Student: The target is PRTRC system protein C.

Target sequence: MSDTIPPASAHTLQPQDTARPMKRVFKFDGKVLDDPNPKSTPEQVKTFYAPTYPELLNAGIGSPVTDLQAGTITIEFIKSFGRKG

Starting nanobody sequence: EVQVVESGGGLVQPGGSLRLSCAASGFGSTFSTALIGWYRQAPGNQHERVAIINGLGLAFYPDSVKGRFTISRDNAKNTGYLQMNSLKSEDTAVYYCATFVLPSPSSSPEYWGQGTQVTVSS

Predicted complex (target, then binder):
Amino acid sequence: MSDTIPPASAHTLQPQDTARPMKRVFKFDGKVLDDPNPKSTPEQVKTFYAPTYPELLNAGIGSPVTDLQAGTITIEFIKSFGRKG
Amino acid sequence: EVQVVESGGGLVQPGGSLRLSCAASGFGSTFSTALIGWYRQAPGNQHERVAIINGLGLAFYPDSVKGRFTISRDNAKNTGYLQMNSLKSEDTAVYYCATFVLPSPSSSPEYWGQGTQVTVSS
């Protein structure tokens, strides 16, 4: 008797519909960069955007941050060193 | 101001081909670093990106069109293209060209055209 359990599909509140990955979102220098292809690696995404944002050539790749409420995974490209003078 | 205009849509039978063009104006020399995307929307559906290409020609496609659609660009003419082969009825939609320019938020394309209708029907 496992009462008080929500319906079996209690997690339907998320925008998952056919086992597709959650939406990835990339950030760099305060900007949000849309995911060009969900199957690409973060390094491929960085390379894809580099002609548009040349500062990405030397950026590091941060750890993914999951937001289950929004249905997103956020990956930040990070400048990896000191500050400008 | 920057504008994009799609053309090349029409009525085609299943298995047919169409080539869409995306003419951009107002970019000057910055077109060569802009991203170009093709998106489609059928009535009652959300936008679906069907191709995206960067300034160096690196392109990505979703599985629904991979192998059938090819995006390309001619930076000297400020024009993008979408070659659509082996068209299916499911490809029926309004197709939009969109561009991203430096520097911009990239959660959505920065400039959209008015769209061109593609209808695949027997």
């Amino acid at each position: 008797m496992s009462d008080t359990i929500p319906p079996a599909s209690a997690h339907t509140l998320q925008p998952q519909d056919t086992a597709r990955p959650m939406k990835r979102v990339f950030k760099f220098d305060g900007k949000v960069l849309d995911d060009p292809n969900p199957k690409s690696t973060p390094e491929q995404v960085k390379t894809f955007y580099a002609p548009t944002y040349p500062e990405l050539l030397n950026a590091g790749i941060g750890s993914p941050v999951t937001d289950l409420q929004a249905g997103t995974i956020t990956i930040e490209f990070i400048k990896s060193f000191g500050r400008k003078g | 101001e920057v504008q994009v205009v799609e053309s090349g849509g029409g009525l085609v039978q299943p298995g047919g081909s169409l080539r869409l063009s995306c003419a951009a104006s107002g970019f000057g020399s910055t077109f060569s670093t802009a991203l170009i995307g093709w998106y489609r929307q059928a009535p009652g559906n959300q936008h679906e990106r069907v191709a995206i290409i960067n300034g160096l020609g690196l392109a990505f496609y979703p599985d629904s069109v991979k192998g059938r659609f090819t995006i390309s660009r001619d930076n000297a003419k400020n024009t993008g293209y979408l070659q659509m082969n082996s068209l299916k009825s499911e490809d029926t939609a309004v197709y939009y060209c969109a561009t991203f320019v430096l520097p911009s938020p990239s959660s959505s394309p920065e400039y959209w055209g008015q769209g061109t209708q593609v209808t695949v029907s027997s």

Tutor: All structures and outcomes here are computed rather than measured, so real binding may differ.

Student: Numbering each chain sequentially, the first step changes the binder's CDR2. How would you characterise the impact of Phe60Leu on the bound state?

Tutor: It is predicted to be destabilised. Phe60 rests against the target's Pro36, Asn37 and Phe48, whereas the leucine variant has no reliable placement. A smaller side chain probably covers that patch less well. The starting design remains the incumbent, our best so far.

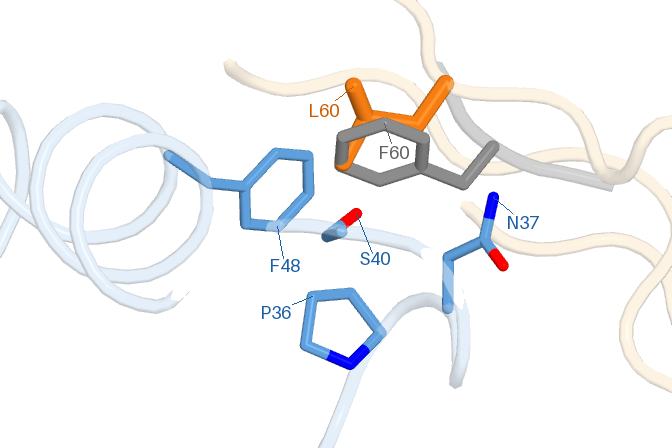
Phe60Leu, with the old side chain gray, the new one orange, and target residues Pro36, Asn37, Ser40 and Phe48 blue. The close-ups each come from a single predicted structure, whose polar contacts are dashed; the text goes by what most predictions agree on, which may be fewer bonds.

Student: What does Phe100Arg, in CDR3, do to binding strength?

Tutor: Predicted strength is about the same. Neither side chain keeps a steady hold on the target, and the change is not kept.

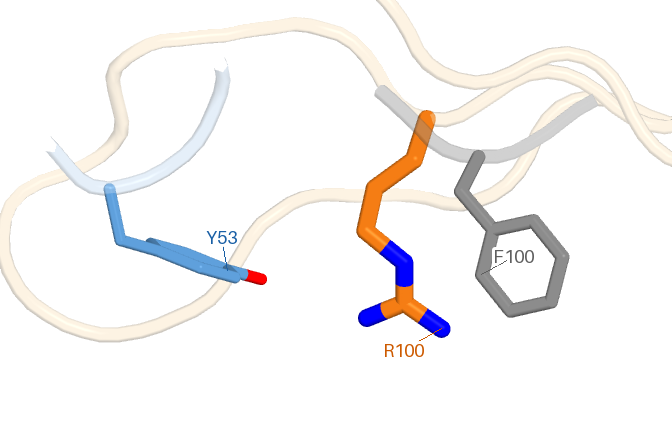
Phe100Arg with the target's Tyr53.

Student: Any binding penalty from Ser106Arg, also in CDR3?

Tutor: Essentially none is predicted, and no bonus either. Serine grazes the target's Val32, while arginine finds no lasting partner. A salt bridge from binder Asp63 to target Lys39 disappears at little apparent cost. The incumbent stays.

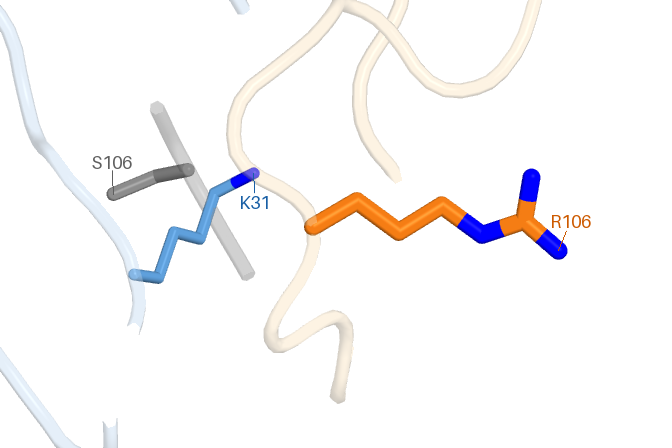
Ser106Arg with target Lys31, the old binder overlaid on the new pose.

Student: How does Phe60Met affect the bound state?

Tutor: The modelled complex is destabilised, so Phe60 stays. The variant cannot be placed with confidence. Methionine is hydrophobic but flexible, and may be a poor substitute for a flat ring against target Pro36 and Phe48.

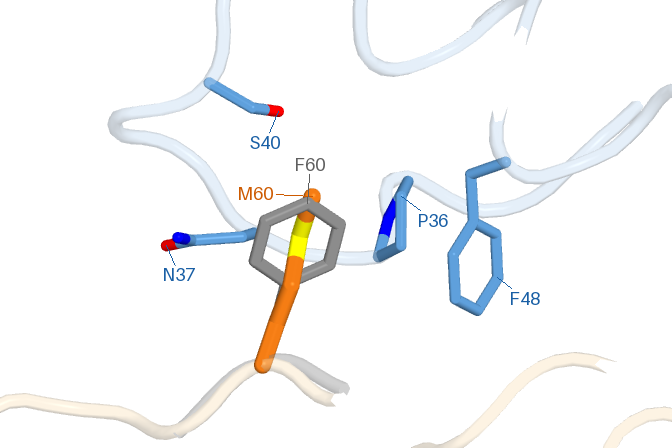
Phe60Met laid onto the earlier pose, with target Pro36, Asn37, Ser40 and Phe48.

Student: Identify the impact of Ser107Phe, in CDR3, on binding strength.

Tutor: Expected strength is largely unaffected. Serine only brushes the target's Val32 and Asp34, and the larger ring makes no consistent contact. The change is dropped.

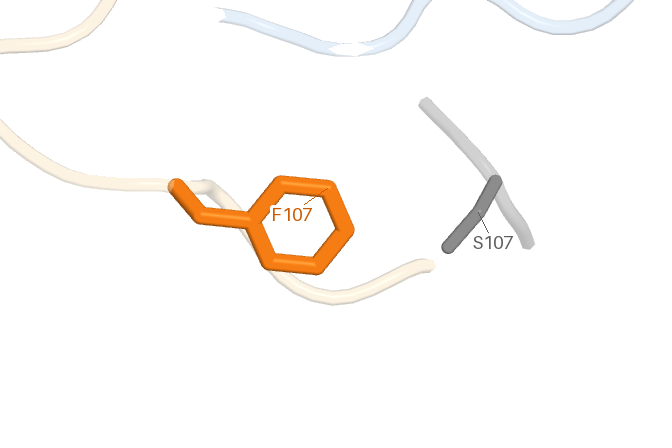
Ser107Phe, the old binder overlaid on the new pose, with no target residue close enough to draw.

Student: Is there a penalty for Ile52Pro, in CDR2?

Tutor: Yes, a penalty is predicted, so Ile52 stays. It sits against the target's Pro36 and Phe48, and with proline no dependable pose emerges. Proline may both remove that packing and distort the backbone.

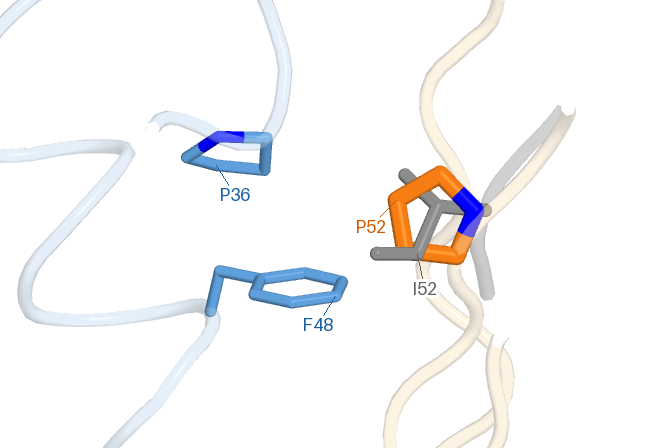
Ile52Pro with target Pro36 and Phe48.

Student: What happens to the bound state with Phe60Asp?

Tutor: It is greatly destabilised in the prediction, and the incumbent stands. No convincing pose remains. A short, charged side chain is probably costly to bury where the ring meets the target's nonpolar Pro36 and Phe48.

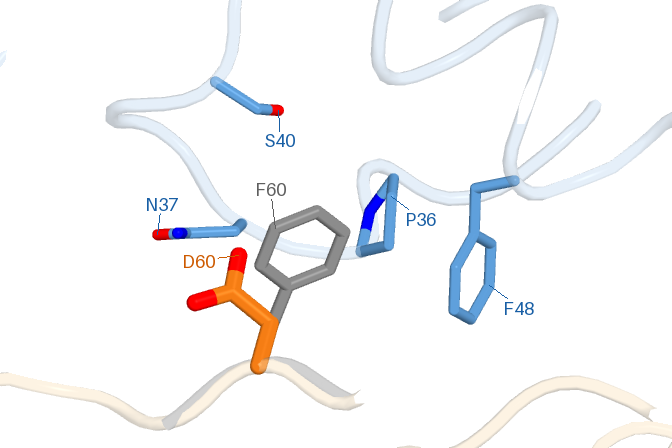
Phe60Asp laid onto the earlier pose, with target Pro36, Asn37, Ser40 and Phe48.

Student: How does binding strength respond to Thr33Arg, in CDR1?

Tutor: Predicted strength increases, and this variant becomes the incumbent. Both residues make a backbone hydrogen bond to the target's Thr52, so the contacts don't explain the gain.

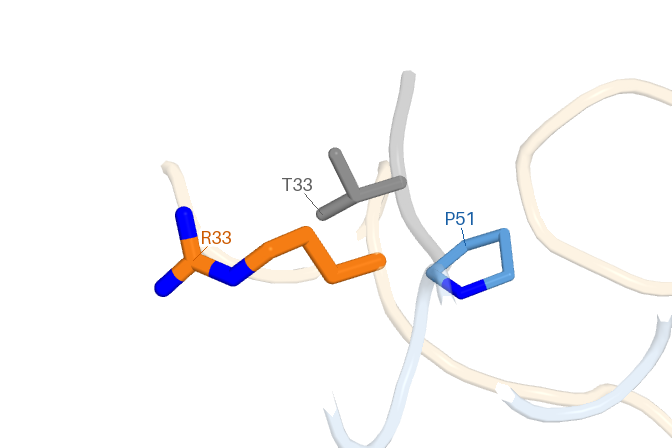
Thr33Arg with target Pro51.

Student: Any penalty from Asn54Tyr in CDR2 together with Ser104Arg in CDR3?

Tutor: Yes, a large one is predicted, and neither is kept. Asn54 lies against the target's Phe48 and hydrogen-bonds to its backbone, while binder Ser104 has no stable contact. The variant's placement is uncertain. Losing the asparagine's bond is a plausible cause, but the changes aren't separated.

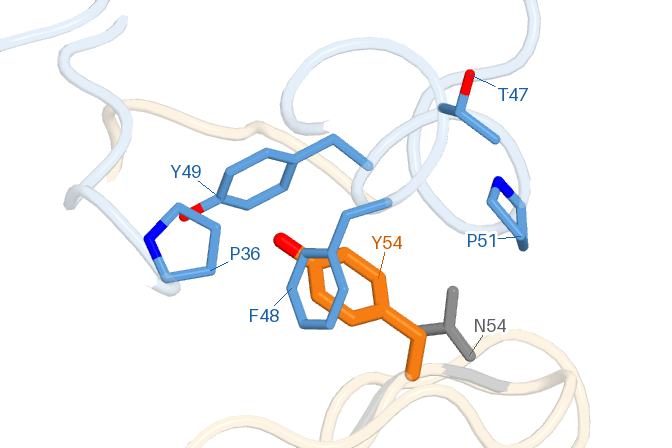
Asn54Tyr laid onto the earlier pose, with target Pro36, Thr47, Phe48, Tyr49 and Pro51.

Student: How would you characterise the bound state with Phe100Leu and Leu102Arg, both in CDR3?

Tutor: It is predicted to be greatly stabilised, and both join Arg33 in the incumbent. Phe100 only skims target Thr52, whereas Leu100 packs against target Tyr53. Leu102 rests on that same threonine; Arg102 keeps this contact, adds Tyr53, and forms salt bridges with the target's Asp29 and Glu55. Binder Ser108 also settles against Tyr53. Arginine's long stem and charged tip seem suited to a patch bordered by acids, though this step alone can't divide the credit.

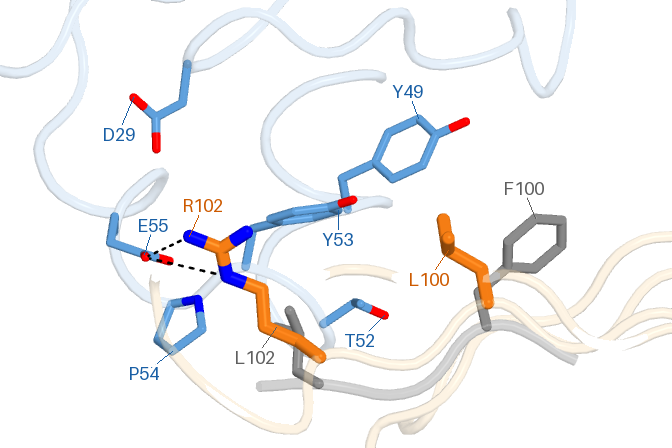
Leu102Arg and Phe100Leu with target Asp29, Tyr49, Thr52, Tyr53, Pro54 and Glu55.

Student: What do Leu56Phe in CDR2 and Ser108Thr in CDR3 do to binding strength?

Tutor: Computed strength decreases, so both are dropped. Either residue at 56 contacts target Pro51, but Thr108 loses serine's hydrogen bond and packing with target Tyr53. Binder Arg102 also lets go of target Asp29 and Thr52. Threonine's extra methyl may fit poorly, although either change could be responsible.

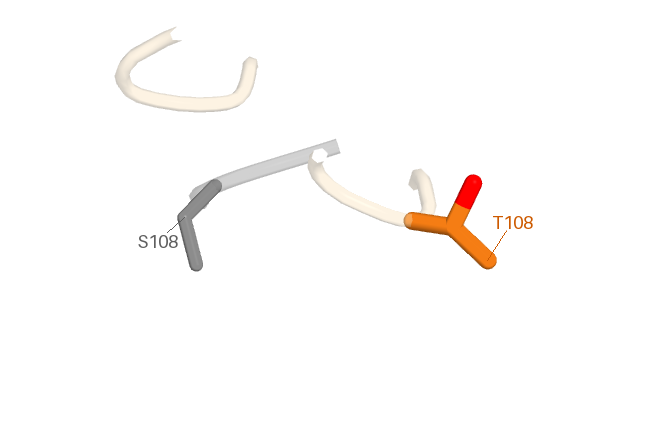
Ser108Thr, the old binder overlaid on the new pose, with no target residue near enough to show.

Student: Does Gly55Gln, in CDR2, carry a binding penalty?

Tutor: Yes, a large predicted one, so glycine stays. It hardly meets target Pro51, while glutamine packs there and hydrogen-bonds to target Thr52. But the pose shifts. The binder's Asp63 gains a salt bridge to target Lys39, and its Arg102 a hydrogen bond to the Thr52 backbone. Meanwhile its Arg33 loses the bond to Thr52, and Arg102 the bridge to target Asp29. There may be no room for glutamine without moving the binder.

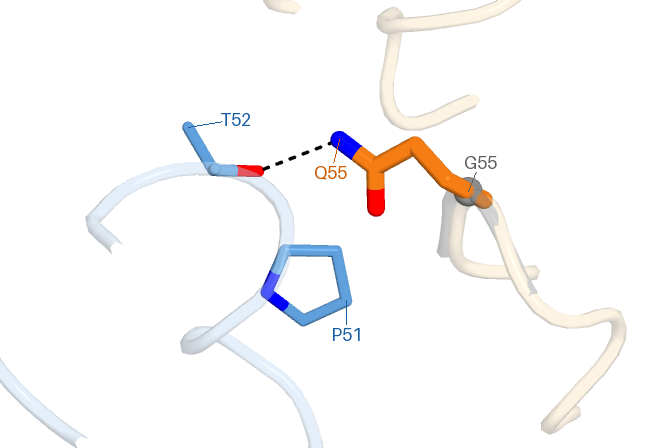
Gly55Gln with target Pro51 and Thr52.

Student: How do Arg33Leu and Leu56Tyr together affect the bound state?

Tutor: It is destabilised in the model, and the incumbent holds. Position 33 keeps its backbone bond to target Thr52, and tyrosine, like leucine, leans on target Pro51. However, the binder shifts and its Arg102 loses the bridge to target Asp29. That may explain the cost, which can't be assigned to either change alone.

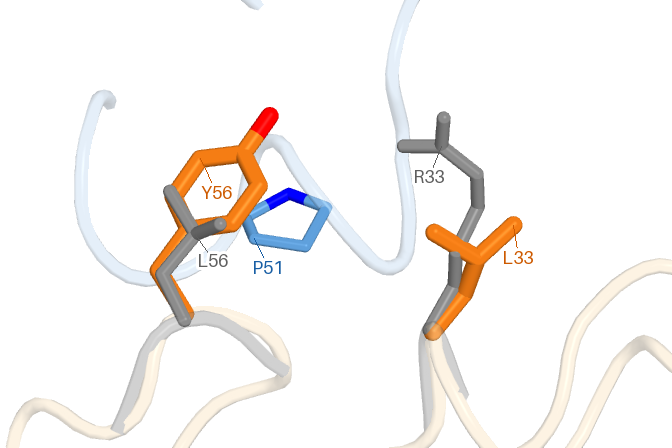
Arg33Leu and Leu56Tyr with target Pro51, the old binder overlaid on the new pose.

Student: Identify the impact of Arg102Lys on binding strength.

Tutor: It is expected to decrease, so arginine stays. Lysine retains the target's Glu55 and Thr52 but loses Asp29 and Tyr53. Positive charge alone seems insufficient: arginine's broad, flat guanidinium group probably spans partners that lysine's single amine cannot.

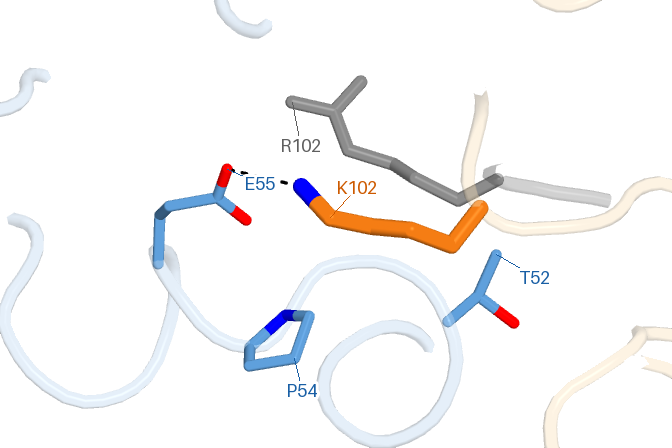
Arg102Lys with target Thr52, Pro54 and Glu55, the old binder overlaid on the new pose.

Student: Any penalty from Arg33Tyr with Phe60Ser?

Tutor: Yes, a heavy one is predicted, and neither is kept. Tyr33 preserves the backbone bond to target Thr52 and adds packing on target Pro51. Ser60 trades the ring's packing for a hydrogen bond to the backbone of target Pro36, and binder Arg102 loses target Asp29. Blaming the missing ring fits the earlier steps, but remains an inference.

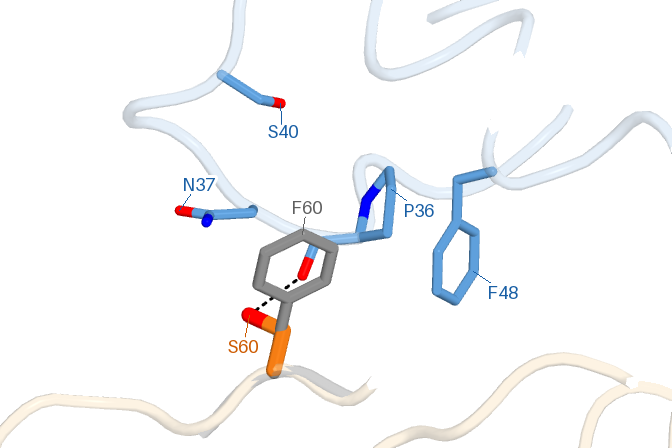
Phe60Ser with target Pro36, Asn37, Ser40 and Phe48.

Student: What becomes of the bound state with Gly55Gln and Ser108Gly?

Tutor: It is predicted to be strongly destabilised, leaving the incumbent in place. Glutamine again reaches target Pro51 and Thr52, while Gly108 gives up target Tyr53. The pose moves, and binder Asp63 pairs with target Lys39. Binder Arg33 loses its bond to Thr52, and Arg102 parts from the target's Asp29 and Thr52. Gly55Gln is very costly alone, so the share due to Ser108Gly is unclear.

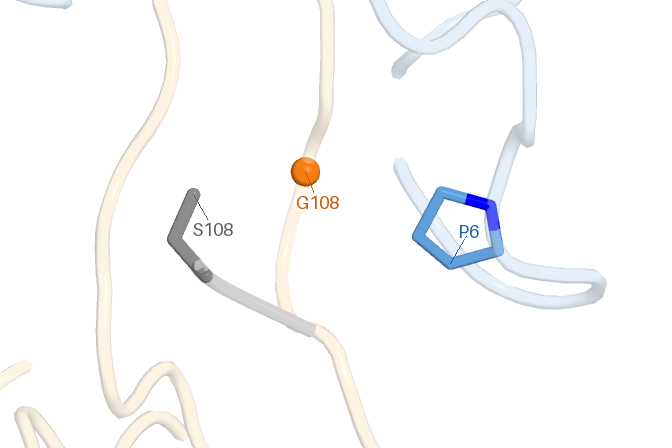
Ser108Gly with target Pro6, the old binder overlaid on the new pose.

Student: What does Arg102Leu do to binding strength?

Tutor: Predicted strength falls sharply, so Arg102 stays. Leucine still lies against target Thr52 and Tyr53 but cannot form salt bridges with Asp29 and Glu55. Binder Ser108 also loses its packing on Tyr53. With the binder's Leu100 unchanged, this isolates arginine's importance and suggests that its charge pairing matters greatly.

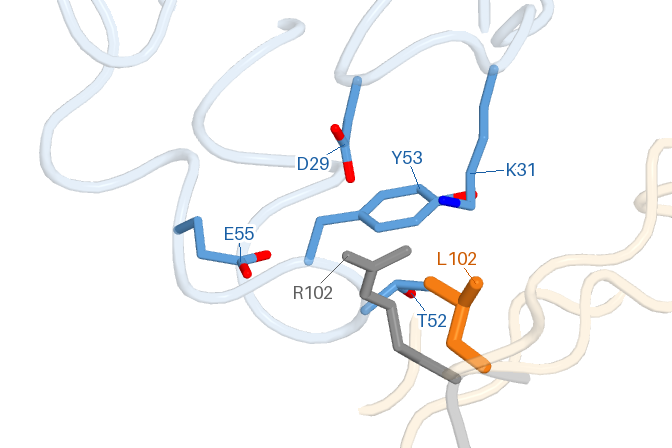
Arg102Leu with target Asp29, Lys31, Thr52, Tyr53 and Glu55.

Student: Which design ranks highest overall?

Tutor: The one carrying Thr33Arg, Phe100Leu and Leu102Arg. It is predicted to bind far better than the start, with a confidently modelled interface.

Its sequence: EVQVVESGGGLVQPGGSLRLSCAASGFGSTFSRALIGWYRQAPGNQHERVAIINGLGLAFYPDSVKGRFTISRDNAKNTGYLQMNSLKSEDTAVYYCATLVRPSPSSSPEYWGQGTQVTVSS

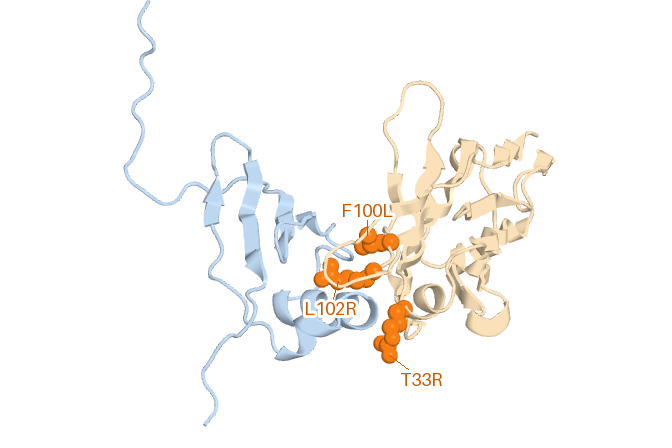
The whole final complex, with the target pale blue, the binder pale orange, and side chains that differ from the start as orange spheres.

Student: So what does this target want from a binder?

Tutor: The predictions favor hydrophobic cover for the target's helical Phe48 and loop residue Pro36, especially from binder Phe60 and Ile52, with Asn54 bonding to the helix backbone. The binder's Leu35 and Leu58 add packing, and its framework Arg49 pairs with target Asp34, though these three are never varied.

They also favor arginine at binder position 102, reaching target Asp29 and Glu55, and arginine over threonine at binder position 33, for unclear reasons. Binder Leu100 and Ser108 meet target Tyr53, but their separate contributions are unknown.

They argue against replacing the binder's Phe60 with a nonaromatic residue, or placing proline at 52, glutamine at 55, or lysine or leucine at 102. Larger side chains at 106 and 107 bring no predicted benefit, and a new contact seems a poor trade when it displaces established ones.